# Mutating an antibody Fv against a DUF721 domain-containing protein

The target was a DUF721 domain-containing protein from Bacteria candidate phyla.

Target sequence: MTTSLADLLKNRAPAEPPEIAVIKEFVRTHYDAPCRVTVQTRLIVIQVSSAALAGSLRMRLHELQQQIGSERRLAIRIS

Starting Fv, numbered sequentially along each chain: VH: QVQLQQSGPGLVKPSGTLSLTCAVSGASIISGHGWSWVRQSPGRGLEWIGGIYAGGTTYYSPSLKSRVTMSVDQPKNQFSLHLTSVTAADTAVYYCARKILGGSYWGQGTLVTVSS VL: DIQLTQSPSSLSVSVGDRVTITCRASQAIGLFLAWYQQKPGKAPKLLLYASLYLASGVPSRFSGSGSGTDFTLTISSLQPEDFATYYCQHNSLGTFFGGGTKVEIK

Predicted starting complex, target first:
């Protein structure tokens, strides 16, 4: 059985910073939705495609902030 | 480098108060990180006691909530645990810890024995 | 509250064996799962965080997988220094630990 490149990338440590990976998986798990995550000097910016998702995510942002334990504040943007 | 140094008595009488302090060096106690106490005993394994999270919010384990308080001494860069009305069931090794996504820093551990 | 169930509770193994330890969460927790190694008289040592990420200084024979509810720690070829107890942990507003898996010499 041969392993595809996509499978190899899934089976190794992701190239993404862990903060990005856990946020993407959080949003996928709770809202079944994609997001973009950008780490900046003082912020981690979570970009979502709808105001409804942004509103729902804001209700859980404190929980997510504490689970990450970062000095960077989480911020949500609609794109 | 962040280091956590624990202090406090290792022997407490039944019905007394267990008090431990964790001194933090290499980071500010009021940063965005979580700070916690965990204990370990043969009968219960690793058990989270409580934490102080970003923004100063405290959370305590439901099973210990009525007997536990935690506090921060910002000038000394320390946080503390107080557990009241102790019994032999509270005999354990107590650890303080810093919670971060990319790792944890643990204190050295303090064996606290509850005995007359 | 989230419960973490580790299995097995103990393993009897030889140097060179491939070791697999599992942790199951009672609710989906995404990637918020860590693995710790503990030797007697010592504080737990972080091995893996965010399910998949190797902590600094941890040998590459350790690896992690899983997301959601089912998580695995693997030691590809056990070394003498790997005999220890292993714990999974989830952090949320509270902190939850698995019951541990003791890995012993056969």
């Amino acid at each position: 059985m041969t392993t595809s490149l996509a499978d190899l990338l899934k089976n190794r440590a992701p190239a993404e910073p862990p903060e990005i990976a856990v946020i993407k998986e959080f949003v996928r798990t709770h809202y079944d939705a994609p997001c973009r995550v950008t780490v900046q000097t003082r912020l981690i910016v979570i970009q979502v495609s709808s105001a409804a998702l942004a509103g729902s995510l804001r209700m859980r942002l404190h929980e997510l902030q504490q689970q990450i334990g970062s000095e960077r504040r989480l911020a949500i943007r609609i794109s | 480098q962040v280091q956590l140094q624990q202090s406090g008595p290792g022997l407490v009488k039944p019905s007394g108060t267990l008090s431990l302090t964790c001194a933090v060096s290499g980071a500010s106690i009021i940063s965005g990180h979580g700070w916690s106490w965990v204990r370990q005993s043969p009968g219960r394994g690793l058990e989270w006691i409580g934490g102080i999270y970003a923004g100063g919010t405290t959370y305590y384990s439901p099973s210990l909530k009525s007997r536990v308080t935690m506090s921060v001494d910002q000038p000394k860069n320390q946080f503390s645990l107080h557990l009241t009305s102790v019994t032999a069931a509270d005999t354990a090794v107590y650890y303080c810890a810093r919670k971060i996504l990319g790792g944890s820093y643990w204190g050295q551990g303090t064996l606290v024995t509850v005995s007359s | 509250d989230i419960q973490l169930t580790q299995s097995p509770s103990s393993l009897s193994v030889s140097v060179g064996d491939r070791v697999t330890i599992t942790c199951r969460a009672s609710q989906a927790i995404g990637l918020f799962l860590a693995w710790y190694q503990q030797k007697p008289g010592k504080a737990p040592k972080l091995l893996l965080y965010a399910s998949l990420y190797l902590a600094s200084g941890v040998p590459s024979r350790f690896s992690g997988s899983g997301s959601g509810t089912d998580f695995t720690l693997t030691i590809s070829s056990l070394q003498p220094e790997d005999f220890a107890t292993y714990y999974c942990q989830h952090n949320s507003l509270g902190t939850f630990f698995g019951g541990g898996t003791k890995v012993e010499i056969k």

All structures and binding outcomes here were predicted by computer, not measured.

## The heavy-chain loops and light-chain CDR-L2

Binding was evaluated for heavy-chain p.His33Gly/p.Gly102Lys, which greatly helped predicted binding over the starting design. In CDR-H1, His33 had hydrogen-bonded to the backbone of target Gly69, whereas Gly33 only grazed target Gln66. In CDR-H3, Gly102 had made no consistent contact, but Lys102 lay against target Pro18 and formed a salt bridge with Glu19. Either the charge pairing or the extra room could have helped. This variant became the reference, the design to build on and compare against.

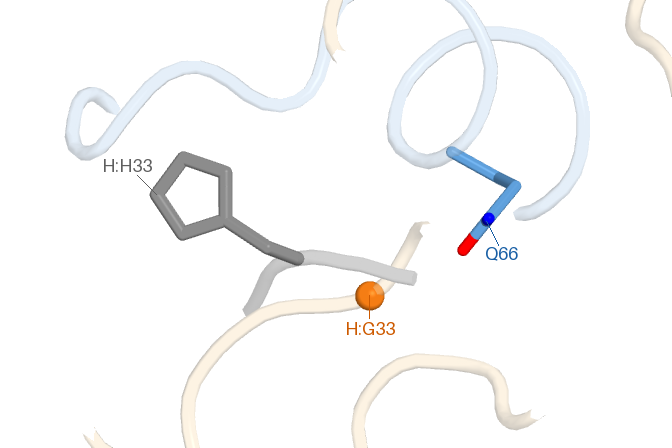
Heavy-chain p.His33Gly near target Gln66, with the old binder overlaid on the new pose, the old side chain gray, the new residue orange and the target blue. The close-ups each come from a single predicted structure, whose polar contacts are dashed; the text counts only contacts that most of the models share.

When heavy-chain p.Ile100Leu/light-chain p.Tyr53Leu was introduced, we saw much looser predicted binding. Ile100 in CDR-H3 had rested on target Gly69. Tyr53 in CDR-L2 had covered target Pro14, Pro17, Pro18 and Ala21 and hydrogen-bonded to the Glu16 backbone. The variant could not be placed reliably, but leucine lacks both a hydroxyl and the flat ring that suits prolines, a plausible cost.

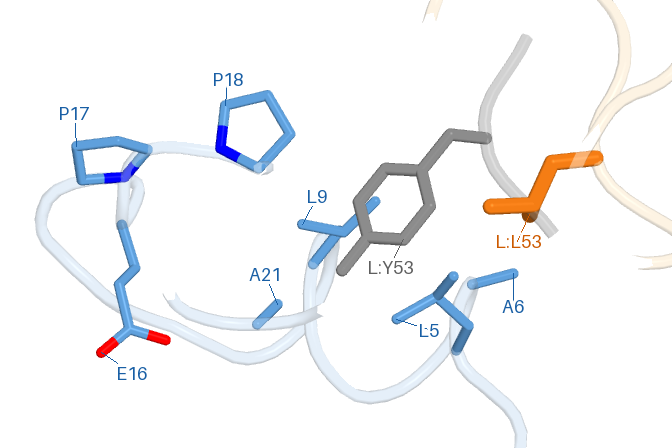
Light-chain p.Tyr53Leu with target residues including Glu16, Pro17, Pro18 and Ala21.

Compared with the reference, the binder carrying heavy-chain p.Tyr53Phe/p.Ile100Ala showed a loss of predicted affinity. In CDR-H2, Phe53 kept the tyrosine's contact with target Gln66 and added His62. Ala100 only brushed target Ile68 and Gly69, so the shorter side chain may have left a gap, although the missing hydroxyl at 53 could also have mattered.

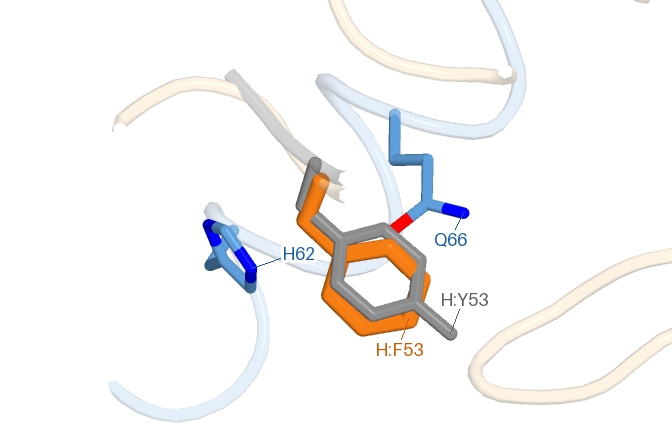
Heavy-chain p.Tyr53Phe beside target His62 and Gln66.

## The light chain across the target helices

Introducing light-chain p.Leu31Phe/p.Leu93Asn gave a steep decline in predicted binding. Leu31 in CDR-L1 had sat against Ala21, Val22 and Glu25 on one target helix, and Leu93 in CDR-L3 against Glu63 on another. No trustworthy pose emerged, so neither the bulkier ring nor the polar amide could be singled out.

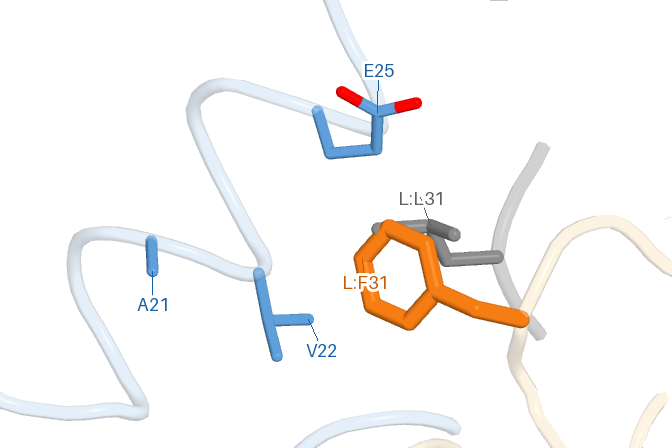
Light-chain p.Leu31Phe with target Ala21, Val22 and Glu25.

Light-chain p.Leu31Gln/p.Phe32Tyr was evaluated and badly hurt predicted binding. Phe32, next to Leu31, had nestled among target Val22, Phe26, Leu64, Gln67 and Ile68. The new binding mode was uncertain, but both mutations brought polar groups to a largely hydrophobic surface, where shedding water without finding a hydrogen-bond partner would be costly.

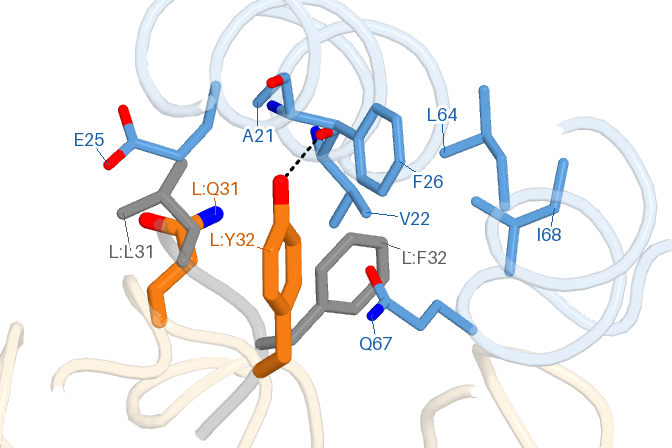
Light-chain p.Leu31Gln/p.Phe32Tyr with target Ala21, Val22, Glu25, Phe26, Leu64, Gln67 and Ile68.

With heavy-chain p.Ser104Gly/light-chain p.Phe32Val, we saw tighter predicted binding. Neither residue at 104 in CDR-H3 touched the target consistently, and Val32 kept only target Val22 and Gln67 from the ring's contacts. Elsewhere, heavy-chain Gly33 gained a backbone-to-backbone hydrogen bond with target Gly69, and light-chain Ser92 gained hydrogen bonds to target Glu63 and Gln67. Heavy-chain Lys102 lost its target contacts, salt bridge included, and light-chain Ser67 lost its hydrogen bond to target Glu25.

The smaller side chain may have let the Fv settle differently, though Gly104 could equally have contributed by loosening its loop. Both mutations were carried into the new reference.

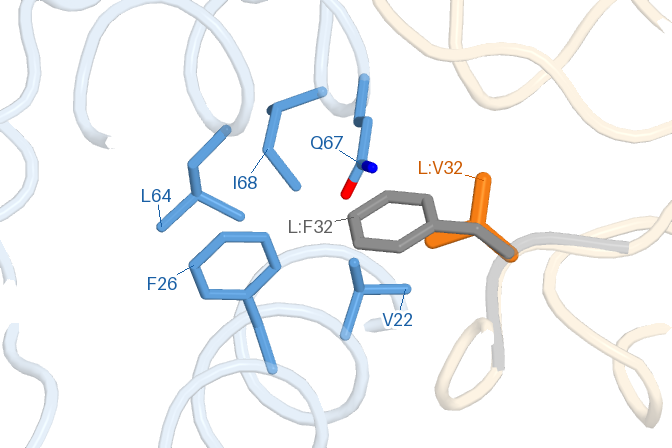
Light-chain p.Phe32Val with target Val22, Phe26, Leu64, Gln67 and Ile68.

Against this reference, light-chain p.Tyr49Arg/p.Leu93Pro showed a large loss of predicted affinity. Framework Tyr49 had leaned on target Pro18, and Leu93 on target Glu63 and Gln66. With no dependable pose, the cause stayed open: arginine replaced a ring with a flexible, charged chain, while proline could have bent CDR-L3 right beside Ser92.

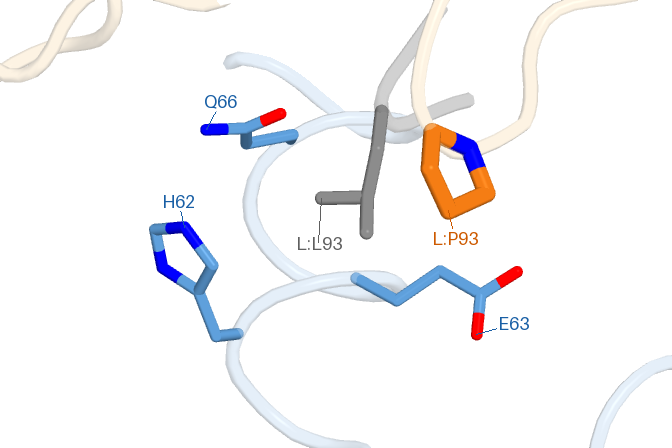
Light-chain p.Leu93Pro, overlaid on the earlier design's pose, near target His62, Glu63 and Gln66.

## CDR-H1 and the light-chain contact patches

Introducing heavy-chain p.Gly32Tyr/light-chain p.Val32Ser produced a sharp decline in predicted binding. Tyr32 pressed against the target's Gly69, Ser70 and Glu71 loop, which glycine had only skimmed, and heavy-chain Tyr53 reached target His62. However, Ser32 hardly met target Val22 and Gln67, the heavy-chain Gly33 backbone bond disappeared, and light-chain Ser92 let go of Gln67. The added aromatic contact apparently could not offset these losses.

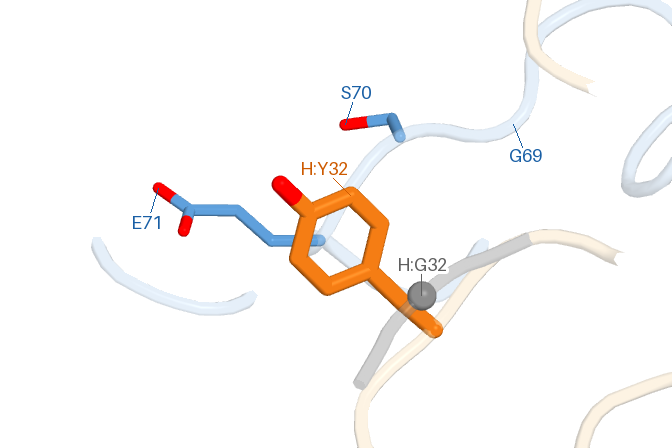
Heavy-chain p.Gly32Tyr beside target Gly69, Ser70 and Glu71.

Binding was evaluated for light-chain p.Tyr53Asn/p.Leu93Lys, which strongly hurt the prediction and left the pose unresolved. Asparagine can hydrogen-bond, but was probably too short to span the target's Pro14 to Ala21 stretch as tyrosine had. Lysine might have paired with target Glu63, Leu93's neighbor, but any such benefit did not rescue the variant.

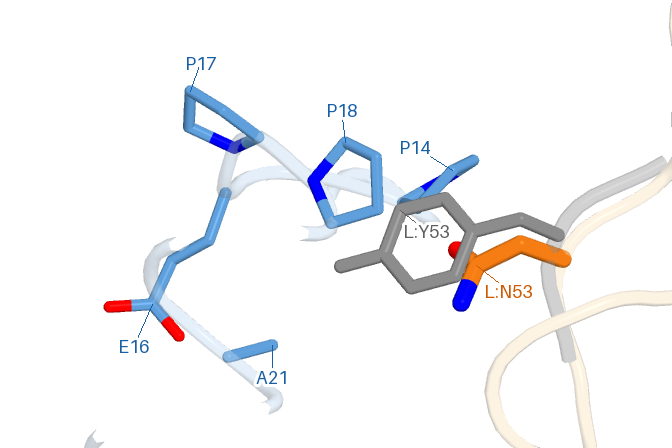
Light-chain p.Tyr53Asn, overlaid on the earlier design's pose, with target Pro14, Glu16, Pro17, Pro18 and Ala21.

When heavy-chain p.Gly33Asn/light-chain p.Val32Ile went in, we saw far looser predicted binding. Asn33 lost the backbone bond to target Gly69 and merely grazed it. Ile32 still met target Val22 and Gln67, and light-chain Ser67 regained its bond to target Glu25, but light-chain Ser92 lost its hydrogen bonds. Extra bulk at either site may have disturbed the close fit.

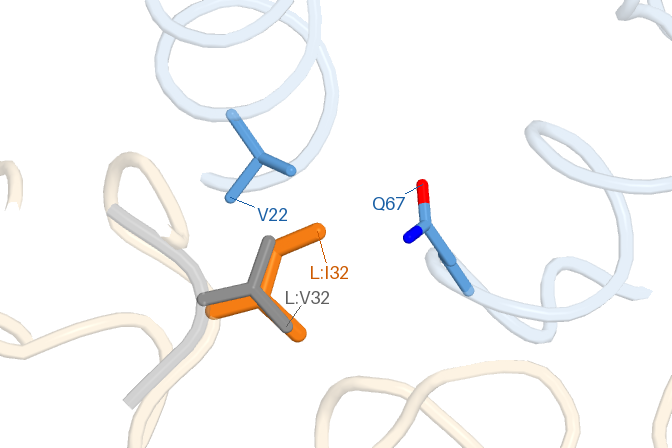
Light-chain p.Val32Ile against target Val22 and Gln67.

Relative to the reference, light-chain p.Gly30Asp/p.Ser92Ala showed a major loss of predicted affinity. Lacking a hydroxyl, Ala92 gave up the hydrogen bonds to target Glu63 and Gln67, and light-chain Leu93 came off Glu63. In CDR-L1, Gly30 had skimmed target Glu25 and Thr29. Asp30 also brushed Phe26, His30 and Gln67, but made no firm contact and put a negative charge near Glu25, possibly adding repulsion.

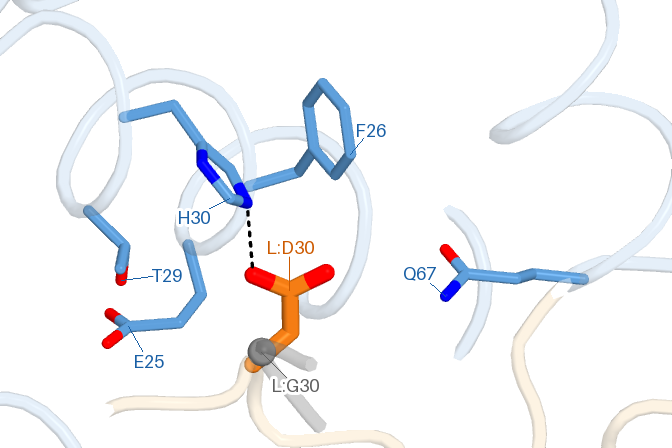
Light-chain p.Gly30Asp near target Glu25, Phe26, Thr29, His30 and Gln67.

Introducing heavy-chain p.Gly33Ser/light-chain p.Leu31Pro brought a large decline in predicted binding. Ser33 touched target Gly69 without the backbone bond, and Pro31 kept target Val22 and Glu25 but lost Ala21. Light-chain Tyr53 slipped off target Pro17 and Ala21, and light-chain Ser92 lost its bond to target Glu63. A new salt bridge from heavy-chain Arg98 to target Glu71 apparently did not compensate.

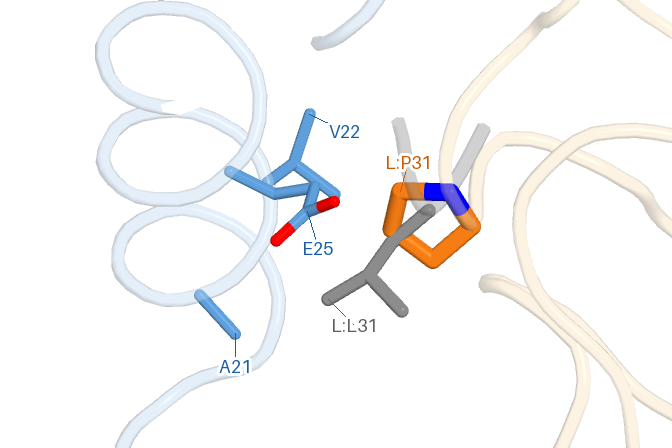
Light-chain p.Leu31Pro with target Ala21, Val22 and Glu25.

## CDR-L1 and CDR-L2 along the Pro18 helix

Evaluation of light-chain p.Leu31Tyr/p.Val32Ser showed that it severely hurt predicted binding. Tyr31 retained only target Glu25 and Ser32 only target Gln67, so neither covered hydrophobic Val22, a likely cost. Light-chain Tyr53 lost target Pro17 and Ala21, and the heavy-chain Gly33 backbone bond broke. Heavy-chain Arg98 did pair with target Glu71, and light-chain His90 reached target Gln67.

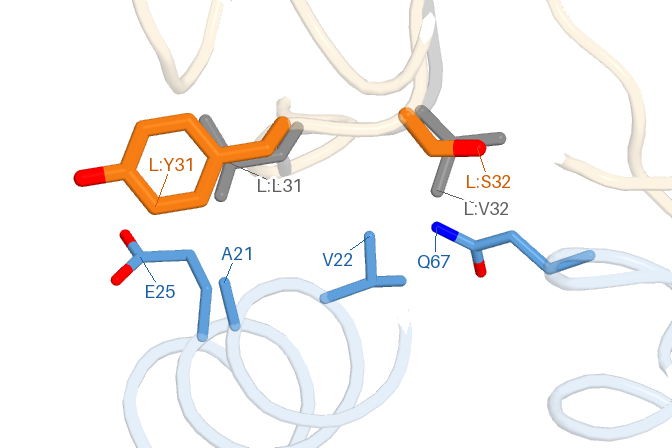
Light-chain p.Leu31Tyr/p.Val32Ser with target Ala21, Val22, Glu25 and Gln67, the old binder overlaid on the new pose.

With light-chain p.Leu31Gln/p.Tyr53Lys, we saw much looser predicted binding. No credible pose was obtained. Both original residues had shared target Ala21, with Leu31 extending toward Val22 and Tyr53 toward the prolines. Flexible, polar replacements were probably poor covers for that surface, even with acidic target Glu16 near position 53.

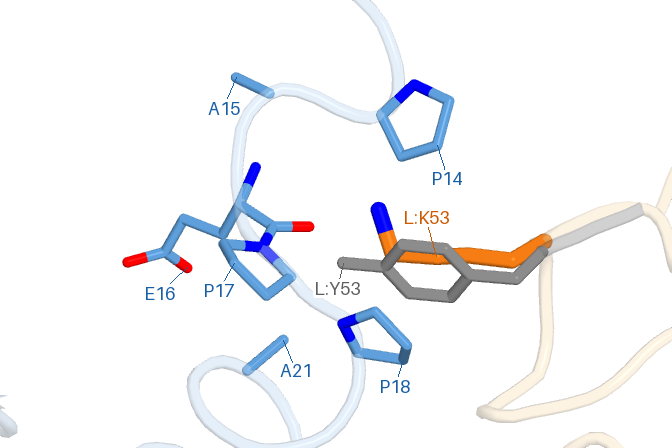
Light-chain p.Tyr53Lys, overlaid on the earlier design's pose, with target Pro14 through Pro18 and Ala21.

Compared with the reference, light-chain p.Leu31Phe/p.Val32Thr showed a heavy loss of predicted affinity. Phe31 met the same target residues as leucine, while Thr32, valine-shaped but polar, kept target Val22 and lost Gln67. Light-chain Ser92 lost its Gln67 bond, and light-chain Tyr53 left target Pro17 and Ala21. The heavy chain gained a Gly33 backbone bond to target Ser70, an Arg98 salt bridge to target Glu71 and a Lys99 contact with target Gln66. This suggested a shift toward the heavy chain at the light chain's expense.

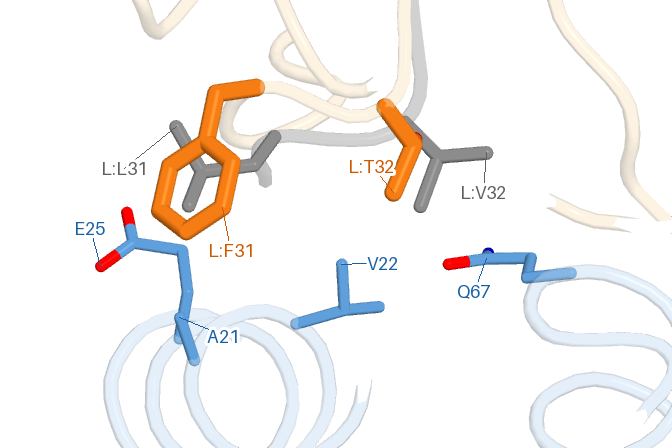
Light-chain p.Leu31Phe/p.Val32Thr with target Ala21, Val22, Glu25 and Gln67.

## Contacts at the Gly69 loop and around Pro18 and Val22

Introducing heavy-chain p.Ser31Thr/p.Gly32Glu gave a decline in predicted binding. The original pair had lightly touched the target's Gly69 to Glu71 loop, and the new pair only grazed Ser70. On the heavy chain, Gly33 and Leu101 lost their backbone bonds to target Gly69 and Ile68, respectively, and Ile100 left Gly69, although Lys102 recovered target Pro18 and the Glu19 salt bridge. Glu32 may have been too bulky here, or repelled by target Glu71.

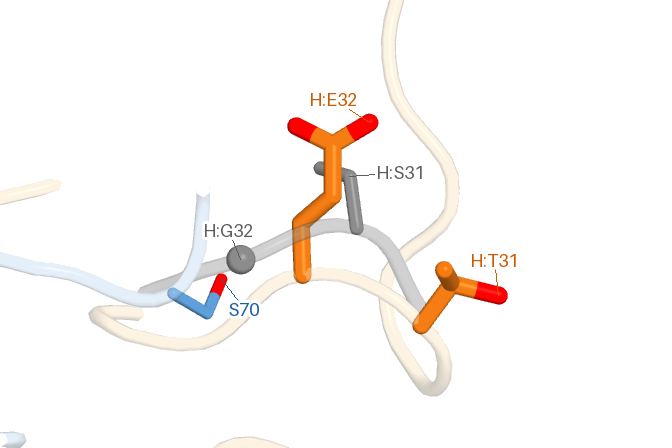
Heavy-chain p.Ser31Thr/p.Gly32Glu near target Ser70, with the old binder overlaid on the new pose.

Binding was evaluated for light-chain p.Tyr49Glu/p.Ala50Ser, which greatly hurt the prediction. Tyr49 had rested on target Pro18, and Ala50 in CDR-L2 had lightly touched Pro18 and Val22. The pose became unreliable. Since the variants with either charge at 49 both fared poorly, losing the ring was a plausible common cause, though each carried another mutation.

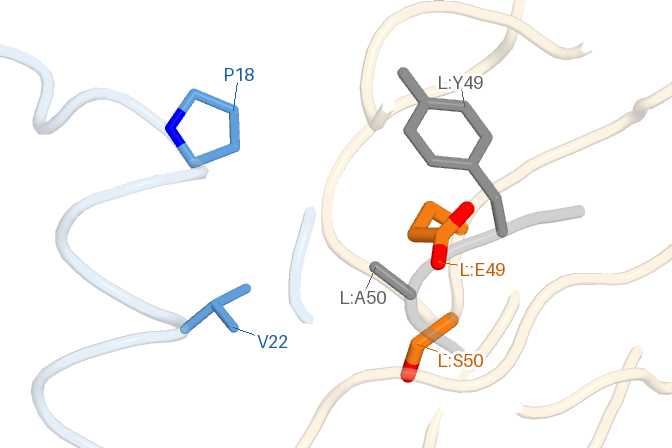
Light-chain p.Tyr49Glu/p.Ala50Ser with target Pro18 and Val22.

When heavy-chain p.Gly32His/light-chain p.Leu31Ile was introduced, we saw looser predicted binding. Ile31 preserved leucine's contacts with target Ala21, Val22 and Glu25, and His32 settled against target Glu71. The heavy-chain Gly33 bond to target Gly69 vanished, as it had with tyrosine and glutamate at 32. That pattern suggested glycine allowed the backbones to meet, though a cost from Ile31 could not be excluded.

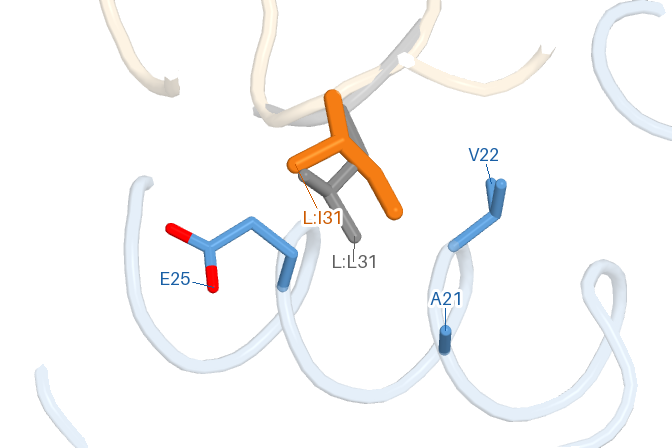
Light-chain p.Leu31Ile against target Ala21, Val22 and Glu25.

## What this target wants from a binder

The best design combined heavy-chain p.His33Gly/p.Gly102Lys/p.Ser104Gly with light-chain p.Phe32Val. Its interface was modelled with confidence, and its predicted binding was far better than at the start.

Final sequence: VH: QVQLQQSGPGLVKPSGTLSLTCAVSGASIISGGGWSWVRQSPGRGLEWIGGIYAGGTTYYSPSLKSRVTMSVDQPKNQFSLHLTSVTAADTAVYYCARKILKGGYWGQGTLVTVSS VL: DIQLTQSPSSLSVSVGDRVTITCRASQAIGLVLAWYQQKPGKAPKLLLYASLYLASGVPSRFSGSGSGTDFTLTISSLQPEDFATYYCQHNSLGTFFGGGTKVEIK

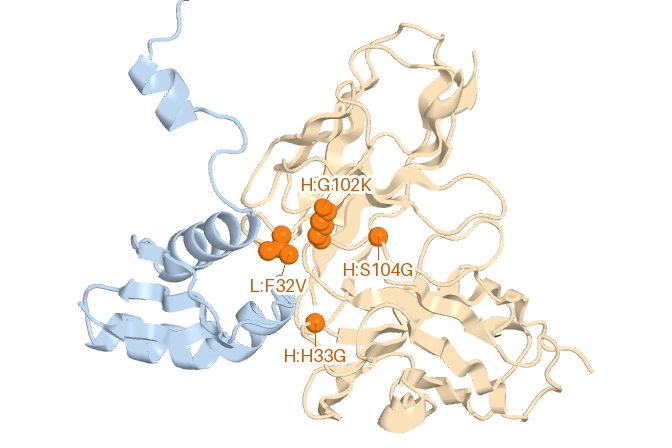
The whole final complex, with the target pale blue, the binder pale orange and side chains that differ from the start as orange spheres.

Mutations always came in pairs, so preferences at single positions remained inferences. On the light chain, the predictions favored tyrosines at 49 and 53 over the target's proline-rich stretch, and aliphatic Leu31 with compact Val32 over target Val22. They also favored the Ser92 hydroxyl bonding to target Glu63 and Gln67, with Leu93 alongside against Glu63 and Gln66.

On the heavy chain, they favored glycines at 32 and 33 and hydrophobic Ile100 and Leu101. In the final model, Gly33 and Leu101 made backbone bonds to target Gly69 and Ile68, and Leu101 also lay against target Pro18, Glu19 and Val22. Heavy-chain Tyr53 met target Gln66, and Tyr59 hydrogen-bonded to target His62.

The predictions argued against side chains at heavy-chain 32 and 33, polar or aromatic replacements at light-chain 31 and 32, and removing the light-chain tyrosine rings. Salt bridges to target Glu19 or Glu71 appeared in several weaker variants, so the predictions favored keeping the hydrophobic cover and the hydrogen bonds over gaining a charge pair.